The target is a bacterial four helix bundle protein.

Target sequence: MHLDSAKDLYQSIKQTRWTSLKDDLVRSAVRYARLRTDWALATPDQRLEMDRERSRAHTAFIDCCNILSRNMGKAGEDNSWRMKLGDDRKDLGDFACYLHCLLGILSR

Starting nanobody, numbered sequentially along the chain: QVQLQESGGGLVQAGGSLRLSCAKSGRGFSVMGMGWFRQAPGKEREFVAAIRWFDGSTNYADSVKGRFTILRDKGMNTAYLQMNSLEPEDTAVYYCAAFLRNEDTGRFRRFWGQGTQVTVSS

A model of the two together, with the target as the first chain:
Amino acid sequence: MHLDSAKDLYQSIKQTRWTSLKDDLVRSAVRYARLRTDWALATPDQRLEMDRERSRAHTAFIDCCNILSRNMGKAGEDNSWRMKLGDDRKDLGDFACYLHCLLGILSR
Amino acid sequence: QVQLQESGGGLVQAGGSLRLSCAKSGRGFSVMGMGWFRQAPGKEREFVAAIRWFDGSTNYADSVKGRFTILRDKGMNTAYLQMNSLEPEDTAVYYCAAFLRNEDTGRFRRFWGQGTQVTVSS
């Protein structure tokens, strides 16, 4: 997924009235992004041990995407971002990492 | 063109200390995390330590817990590995690794440093 696509997807979510669901999405994105970082900085044996937890984080993130999208649709908000995001594992992971980079600027 | 510039290796007596540095240079990439691996002659490369960039949380191999500390300076895009109470078994080439985002493509990829030798003598 190109950076421009991830930016466009976030712009669709940015001003949703469903702030609690957006917070849940961001929290799941941070968890998934942290595991992708751990996986990238791991040996092959460590990666095998992480696969179940990484799959759970992926599933949790996609569930949060679906819940937010459904509620945005019910409220008449534009939820087309969800179909554009799709279900490809690499695209979902990169979007989670993008959200983490964008919204995770905290400690000093 | 991203580079990971490693420094701080050398020869030290058992019980001594060294500090390794790994600085990311080059435009167009942002850091998600950094870590170190090491490889002794005839052995497979093994994980040493890693730090997640935004919250500073860390992971360590059991063999180095309590002796090694990984730190980061976000402004300098640099990680440090403080190695205390060094033992001859810590002798290895230490490789920095970084998980980076390509700002143009949005893809995330791991990069390796060139490695630095650490030798711990009896």

All structures and binding outcomes described here are computed predictions, not measurements.

## Step 1: p.Ala97Glu and p.Phe99Tyr

The variant with p.Ala97Glu and p.Phe99Tyr, both in CDR3, is predicted to bind far more weakly than the starting design, which remains the incumbent. Originally, binder Ala97 grazes target Leu41, and binder Phe99 rests against target Thr37 and Ala40. The variant cannot be reliably placed. Either the added charge or the hydroxyl may suit these largely nonpolar surroundings poorly.

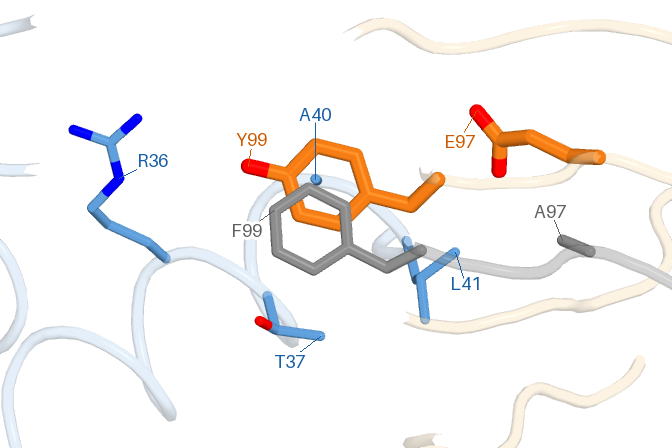
Substitutions p.Ala97Glu and p.Phe99Tyr with target Arg36, Thr37, Ala40 and Leu41; old side chains are gray, new ones orange and target residues blue. Dashes in these pictures mark polar contacts in a single prediction; the text goes by what most predictions agree on, which may be fewer bonds.

## Step 2: p.Met32Leu and p.Asp104Leu

Given p.Met32Leu in CDR1 and p.Asp104Leu in CDR3, the binder is predicted to bind better, and both are carried forward. Leu32 lies against target Cys97 and Cys101 as methionine did, while position 104 still only brushes target Leu3. These unchanged contacts neither explain the gain nor show which substitution supplies it.

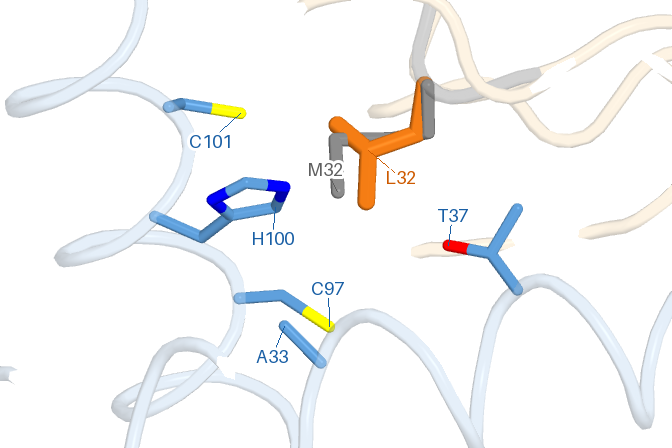
Substitution p.Met32Leu with target Ala33, Thr37, Cys97, His100 and Cys101.

## Step 3: p.Phe99Trp

In the prediction, p.Phe99Trp seems to hurt binding severely, and the incumbent stays. The binder's phenylalanine sits against target Arg36, Thr37 and Ala40, whereas tryptophan yields no dependable complex. The larger ring system may not fit this helical surface.

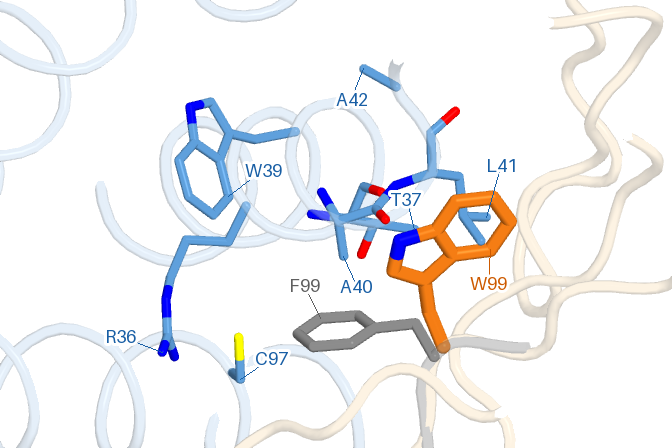
Substitution p.Phe99Trp, laid onto the earlier pose, with target Arg36, Thr37, Trp39, Ala40, Leu41, Ala42 and Cys97.

## Step 4: p.Arg110Ser

Predicted binding after p.Arg110Ser in CDR3 is much weaker, so arginine is retained. It donates a hydrogen bond to the backbone of target Ala40, despite the like charge of target Arg47 nearby. Serine is probably too short to reach, and the variant's placement is uncertain.

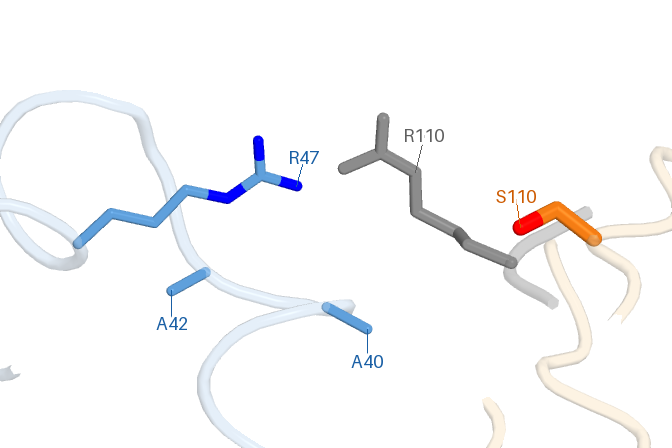
Substitution p.Arg110Ser with target Ala40, Ala42 and Arg47.

## Step 5: p.Asp55Glu

The CDR2 substitution p.Asp55Glu is predicted to give far tighter binding, and the variant becomes the incumbent. Glutamate preserves aspartate's salt bridge with target Arg34 and also lies against that residue. Its extra methylene plausibly allows both interactions, outweighing a lost contact between binder Leu32 and target Cys101.

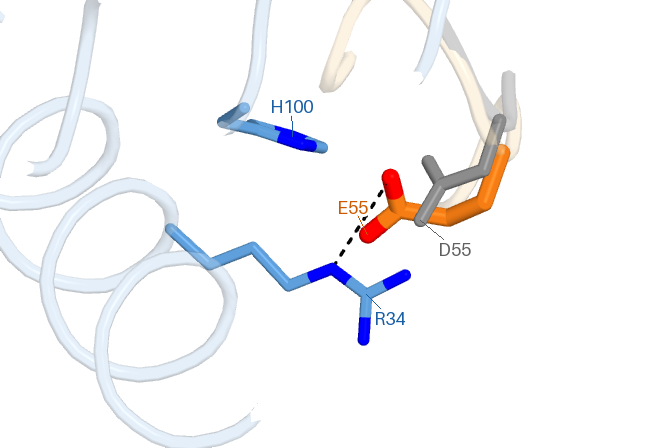
Substitution p.Asp55Glu with target Arg34 and His100.

## Step 6: p.Ala98Phe and p.Arg107Lys

The variant with p.Ala98Phe and p.Arg107Lys, both in CDR3, is predicted to be a much weaker binder and is set aside. Binder Arg107 lies against target Lys90 and forms salt bridges with target Asp91 and Asp94; lysine merely approaches Asp94. Binder position 98 grazes target Leu41 either way. The broad guanidinium group may bridge the acids better than an amine can, although the pairing prevents a firm attribution.

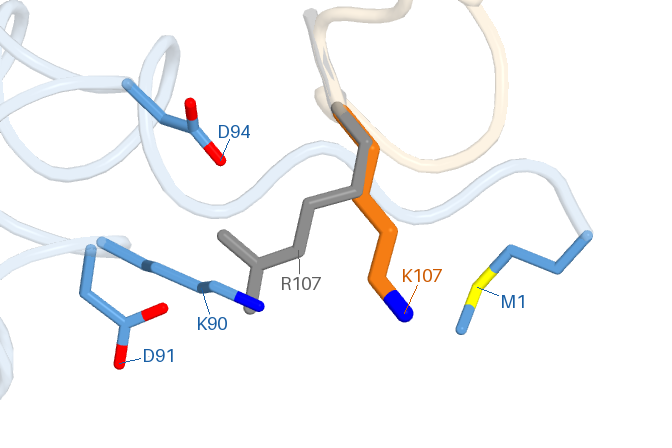
Substitution p.Arg107Lys with target Met1, Lys90, Asp91 and Asp94.

## Step 7: p.Gly106Ser and p.Phe108Ile

With p.Gly106Ser and p.Phe108Ile in CDR3, the binder is expected to bind far worse, and neither is kept. Binder Gly106 only skims target Leu3 and Asp94, but Phe108 covers target Asp94, Cys97, Tyr98 and Cys101. No trustworthy arrangement emerges for the variant. Loss of the broad aromatic ring is a plausible, though unisolated, cause.

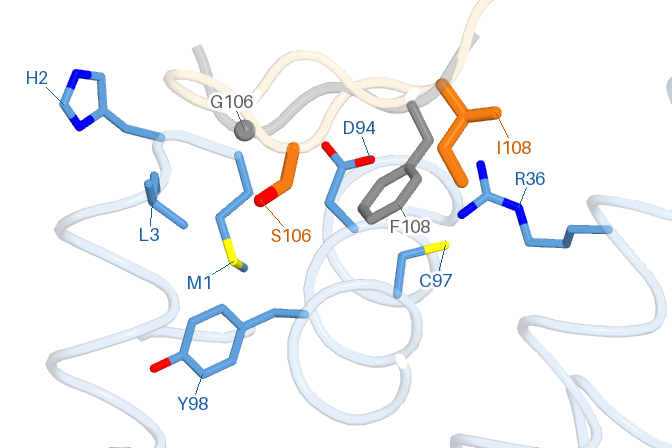
Substitutions p.Gly106Ser and p.Phe108Ile with target Met1, His2, Leu3, Arg36, Asp94, Cys97 and Tyr98.

## Step 8: p.Leu104Tyr

The substitution p.Leu104Tyr seems to matter little for predicted binding, and the incumbent keeps leucine. Leucine brushes target Leu3, and tyrosine adds only a glancing contact with target His2, while binder Leu32 regains target Cys101. Position 104 appears too peripheral for a ring to help.

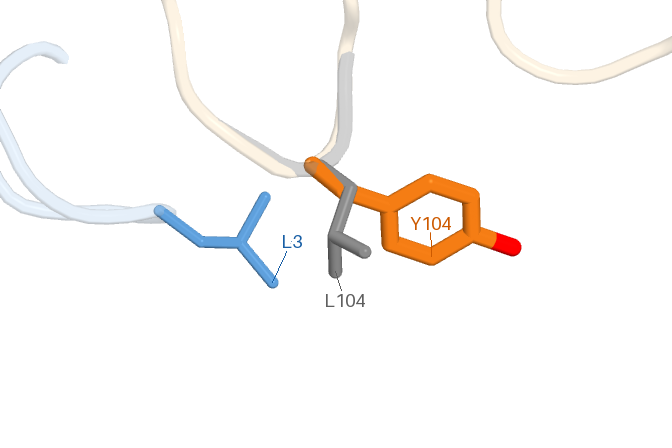
Substitution p.Leu104Tyr with target Leu3.

## Step 9: p.Phe99Val

Computed binding after p.Phe99Val is far weaker, so phenylalanine stays. Valine keeps target Thr37 and Ala40 and gains Leu41, but loses Arg36. Binder Phe108 meanwhile trades target Asp94, Tyr98 and Cys101 for Arg36 and Thr37, perhaps filling the vacated space. A new hydrogen bond from binder Glu55 to target His100 does not compensate. Since tryptophan also fares poorly, the site seems to select for phenylalanine's size and shape.

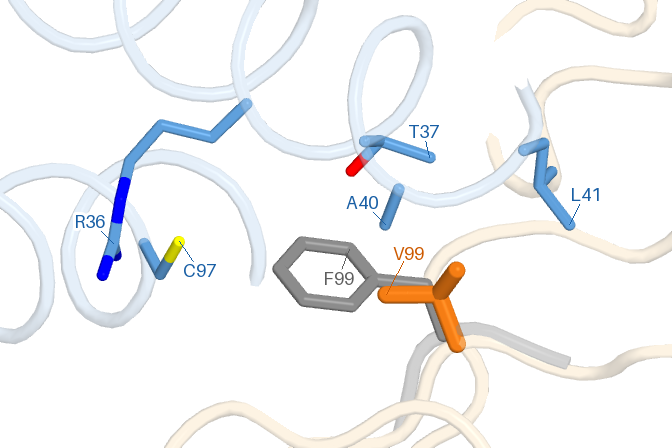
Substitution p.Phe99Val with target Arg36, Thr37, Ala40, Leu41 and Cys97.

## Step 10: p.Arg52Ser

The CDR2 substitution p.Arg52Ser is predicted to make binding far looser and is not adopted. The binder's arginine forms a salt bridge with target Asp38 and lies alongside target Arg34, despite their like charges. Serine offers neither the charge nor the reach, which may be why no reliable binding mode is found.

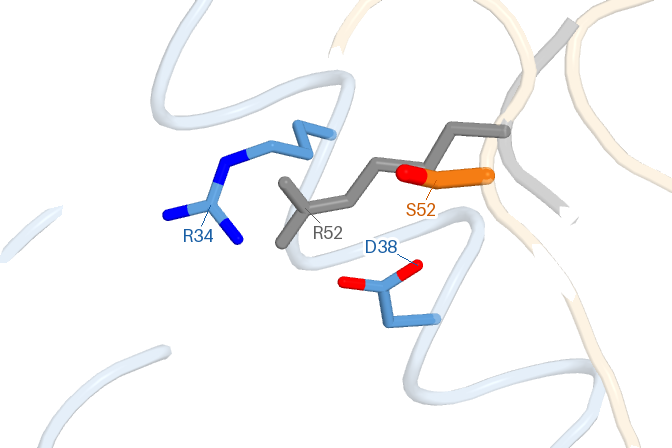
Substitution p.Arg52Ser with target Arg34 and Asp38.

## Step 11: p.Arg110Phe

The p.Arg110Phe variant is predicted to bind much more weakly than the incumbent, which stands. Arginine both rests on target Ala40 and hydrogen bonds to its backbone; with phenylalanine, the complex cannot be modelled with confidence. Together with serine, this suggests a need for a long hydrogen bond donor that bulk cannot replace.

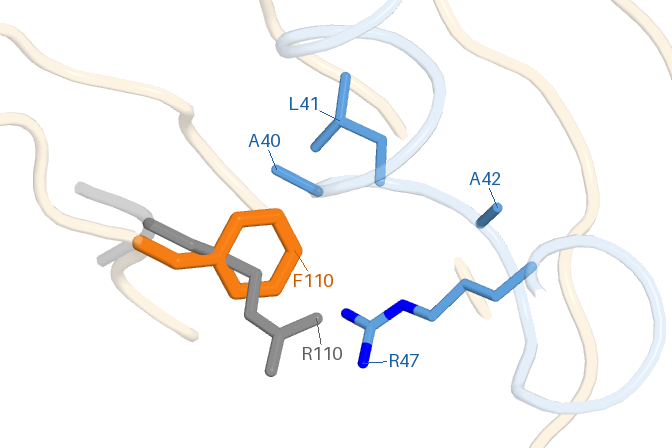
Substitution p.Arg110Phe with target Ala40, Leu41, Ala42 and Arg47.

## Step 12: p.Arg52Ile

If given p.Arg52Ile, the binder is expected to bind far worse, so arginine again remains. The nanobody adopts a different pose, in which position 52 leaves target Arg34 and Asp38 for target Tyr98, Cys101 and Leu102. Neither isoleucine nor serine can form the salt bridge, which may help fix the binder's orientation.

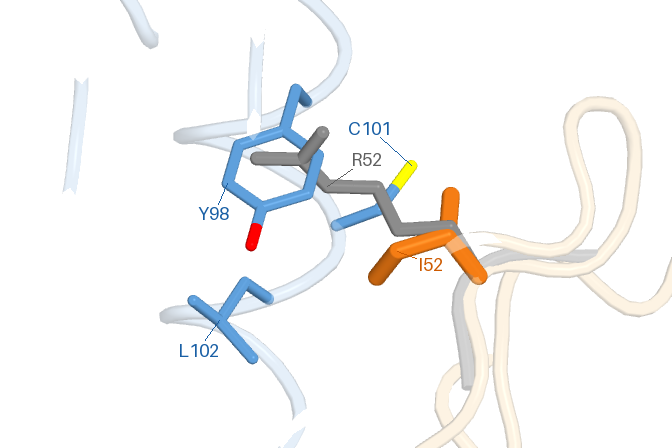
Substitution p.Arg52Ile, with the old binder laid onto the new pose, beside target Tyr98, Cys101 and Leu102.

## Step 13: p.Gly106Asn

In the prediction, p.Gly106Asn seems to help binding, and it joins the incumbent. Where glycine skimmed target Leu3 and Asp94, asparagine settles against target Ala6 and Tyr98. Binder Leu32 and Arg101 gain contact with target Cys101, and binder Phe99 with target Cys97, while binder Arg107 eases away from target Lys90. The added side chain may seat CDR3 more snugly. The serine in step 7 offers no clean comparison, because Phe108 changes with it.

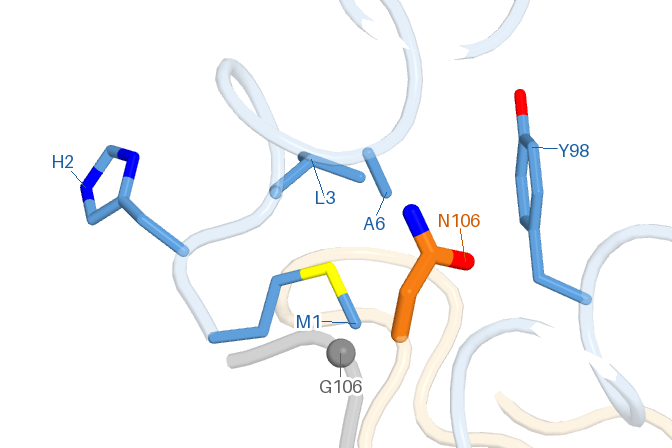
Substitution p.Gly106Asn with target Met1, His2, Leu3, Ala6 and Tyr98.

## Step 14: p.Leu32Ser and p.Ala98Trp

Predicted binding after p.Leu32Ser and p.Ala98Trp is far weaker, and both are discarded. Serine gives up leucine's contacts with target Cys97 and Cys101 and only grazes target Thr37. Tryptophan, like alanine, scarcely meets target Leu41. New hydrogen bonds to target His100 and the Leu3 backbone do not offset the losses. Either reduced hydrophobic cover or added bulk could be responsible.

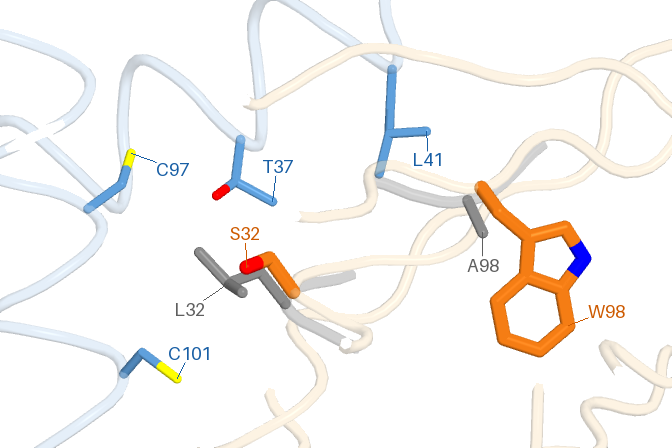
Substitutions p.Leu32Ser and p.Ala98Trp with target Thr37, Leu41, Cys97 and Cys101.

## Step 15: p.Arg107Ile and p.Phe108Arg

Together, p.Arg107Ile and p.Phe108Arg are predicted to loosen binding greatly, and the incumbent is unchanged. Isoleucine cannot reproduce binder Arg107's salt bridges with target Asp91 and Asp94, and arginine replaces the ring lying over target Cys97, Tyr98 and Cys101. No convincing complex results, suggesting that the charge and the hydrophobic group cannot simply trade places.

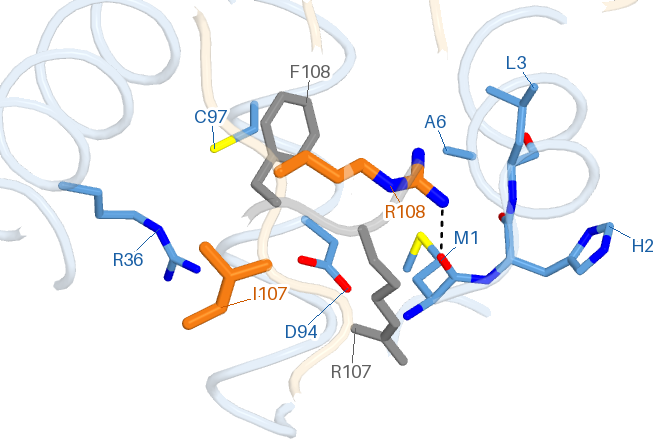
Substitutions p.Arg107Ile and p.Phe108Arg with target Met1, His2, Leu3, Ala6, Arg36, Asp94 and Cys97.

## Step 16: p.Ala97Phe

The p.Ala97Phe variant is predicted to be a far weaker binder, so alanine is kept. Phenylalanine turns a marginal contact with target Leu41 into a full one, but binder Leu32 loses target Cys97, and binder Phe99 loses target Arg36 and Cys97. Extra bulk here may displace more valuable neighbours, a reading also consistent with the glutamate in step 1.

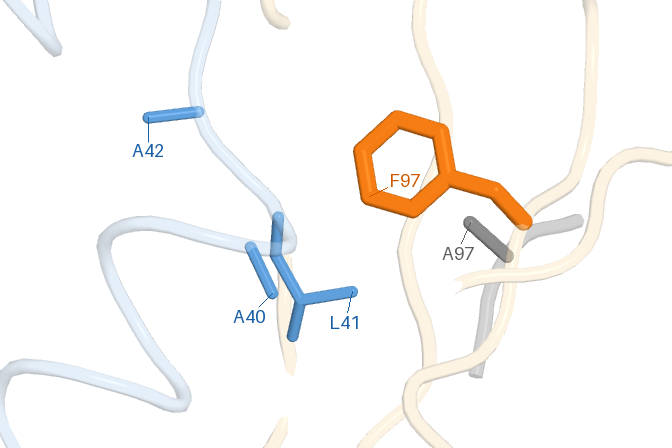
Substitution p.Ala97Phe with target Ala40, Leu41 and Ala42.

## The final design

The best design is the incumbent from step 13, which carries p.Met32Leu, p.Asp55Glu, p.Asp104Leu and p.Gly106Asn. It is predicted to bind far better than the starting nanobody, with a confidently modelled interface.

Final sequence: QVQLQESGGGLVQAGGSLRLSCAKSGRGFSVLGMGWFRQAPGKEREFVAAIRWFEGSTNYADSVKGRFTILRDKGMNTAYLQMNSLEPEDTAVYYCAAFLRNELTNRFRRFWGQGTQVTVSS

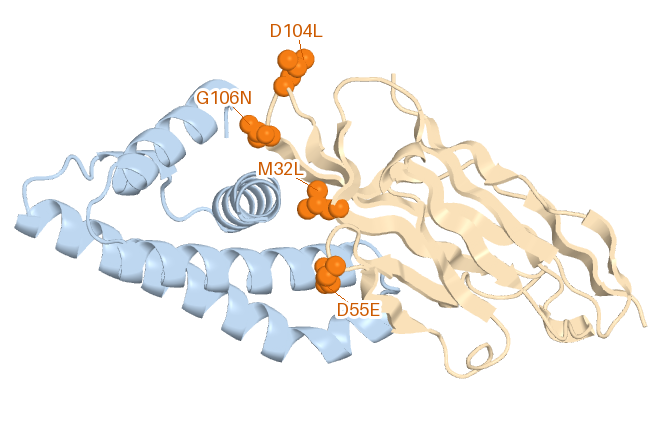
The final complex, with the target in pale blue, the binder in pale orange and side chains that differ from the start as orange spheres.

## What the target asks of a binder

The predictions favor a hydrophobic core over target Thr37, Ala40, Cys97, Tyr98 and Cys101, supplied by binder Leu32, Phe99 and Phe108, with Asn106 beside it against target Ala6 and Tyr98. Around this core they favor long charged side chains on the binder: Arg52 for target Asp38, Glu55 for target Arg34, Arg107 for target Asp91 and Asp94, and Arg110 for the target's Ala40 backbone. Binder Phe37, Phe47, Ala50 and Phe54 also contact the target but are not varied, and position 104 accepts leucine or tyrosine about equally.

The predictions argue against resizing binder Phe99, replacing Arg52 or Arg110, and enlarging Ala97. They also disfavor altering Arg107 or Phe108, enlarging Ala98 and putting serine at position 32, although that evidence comes only from paired substitutions.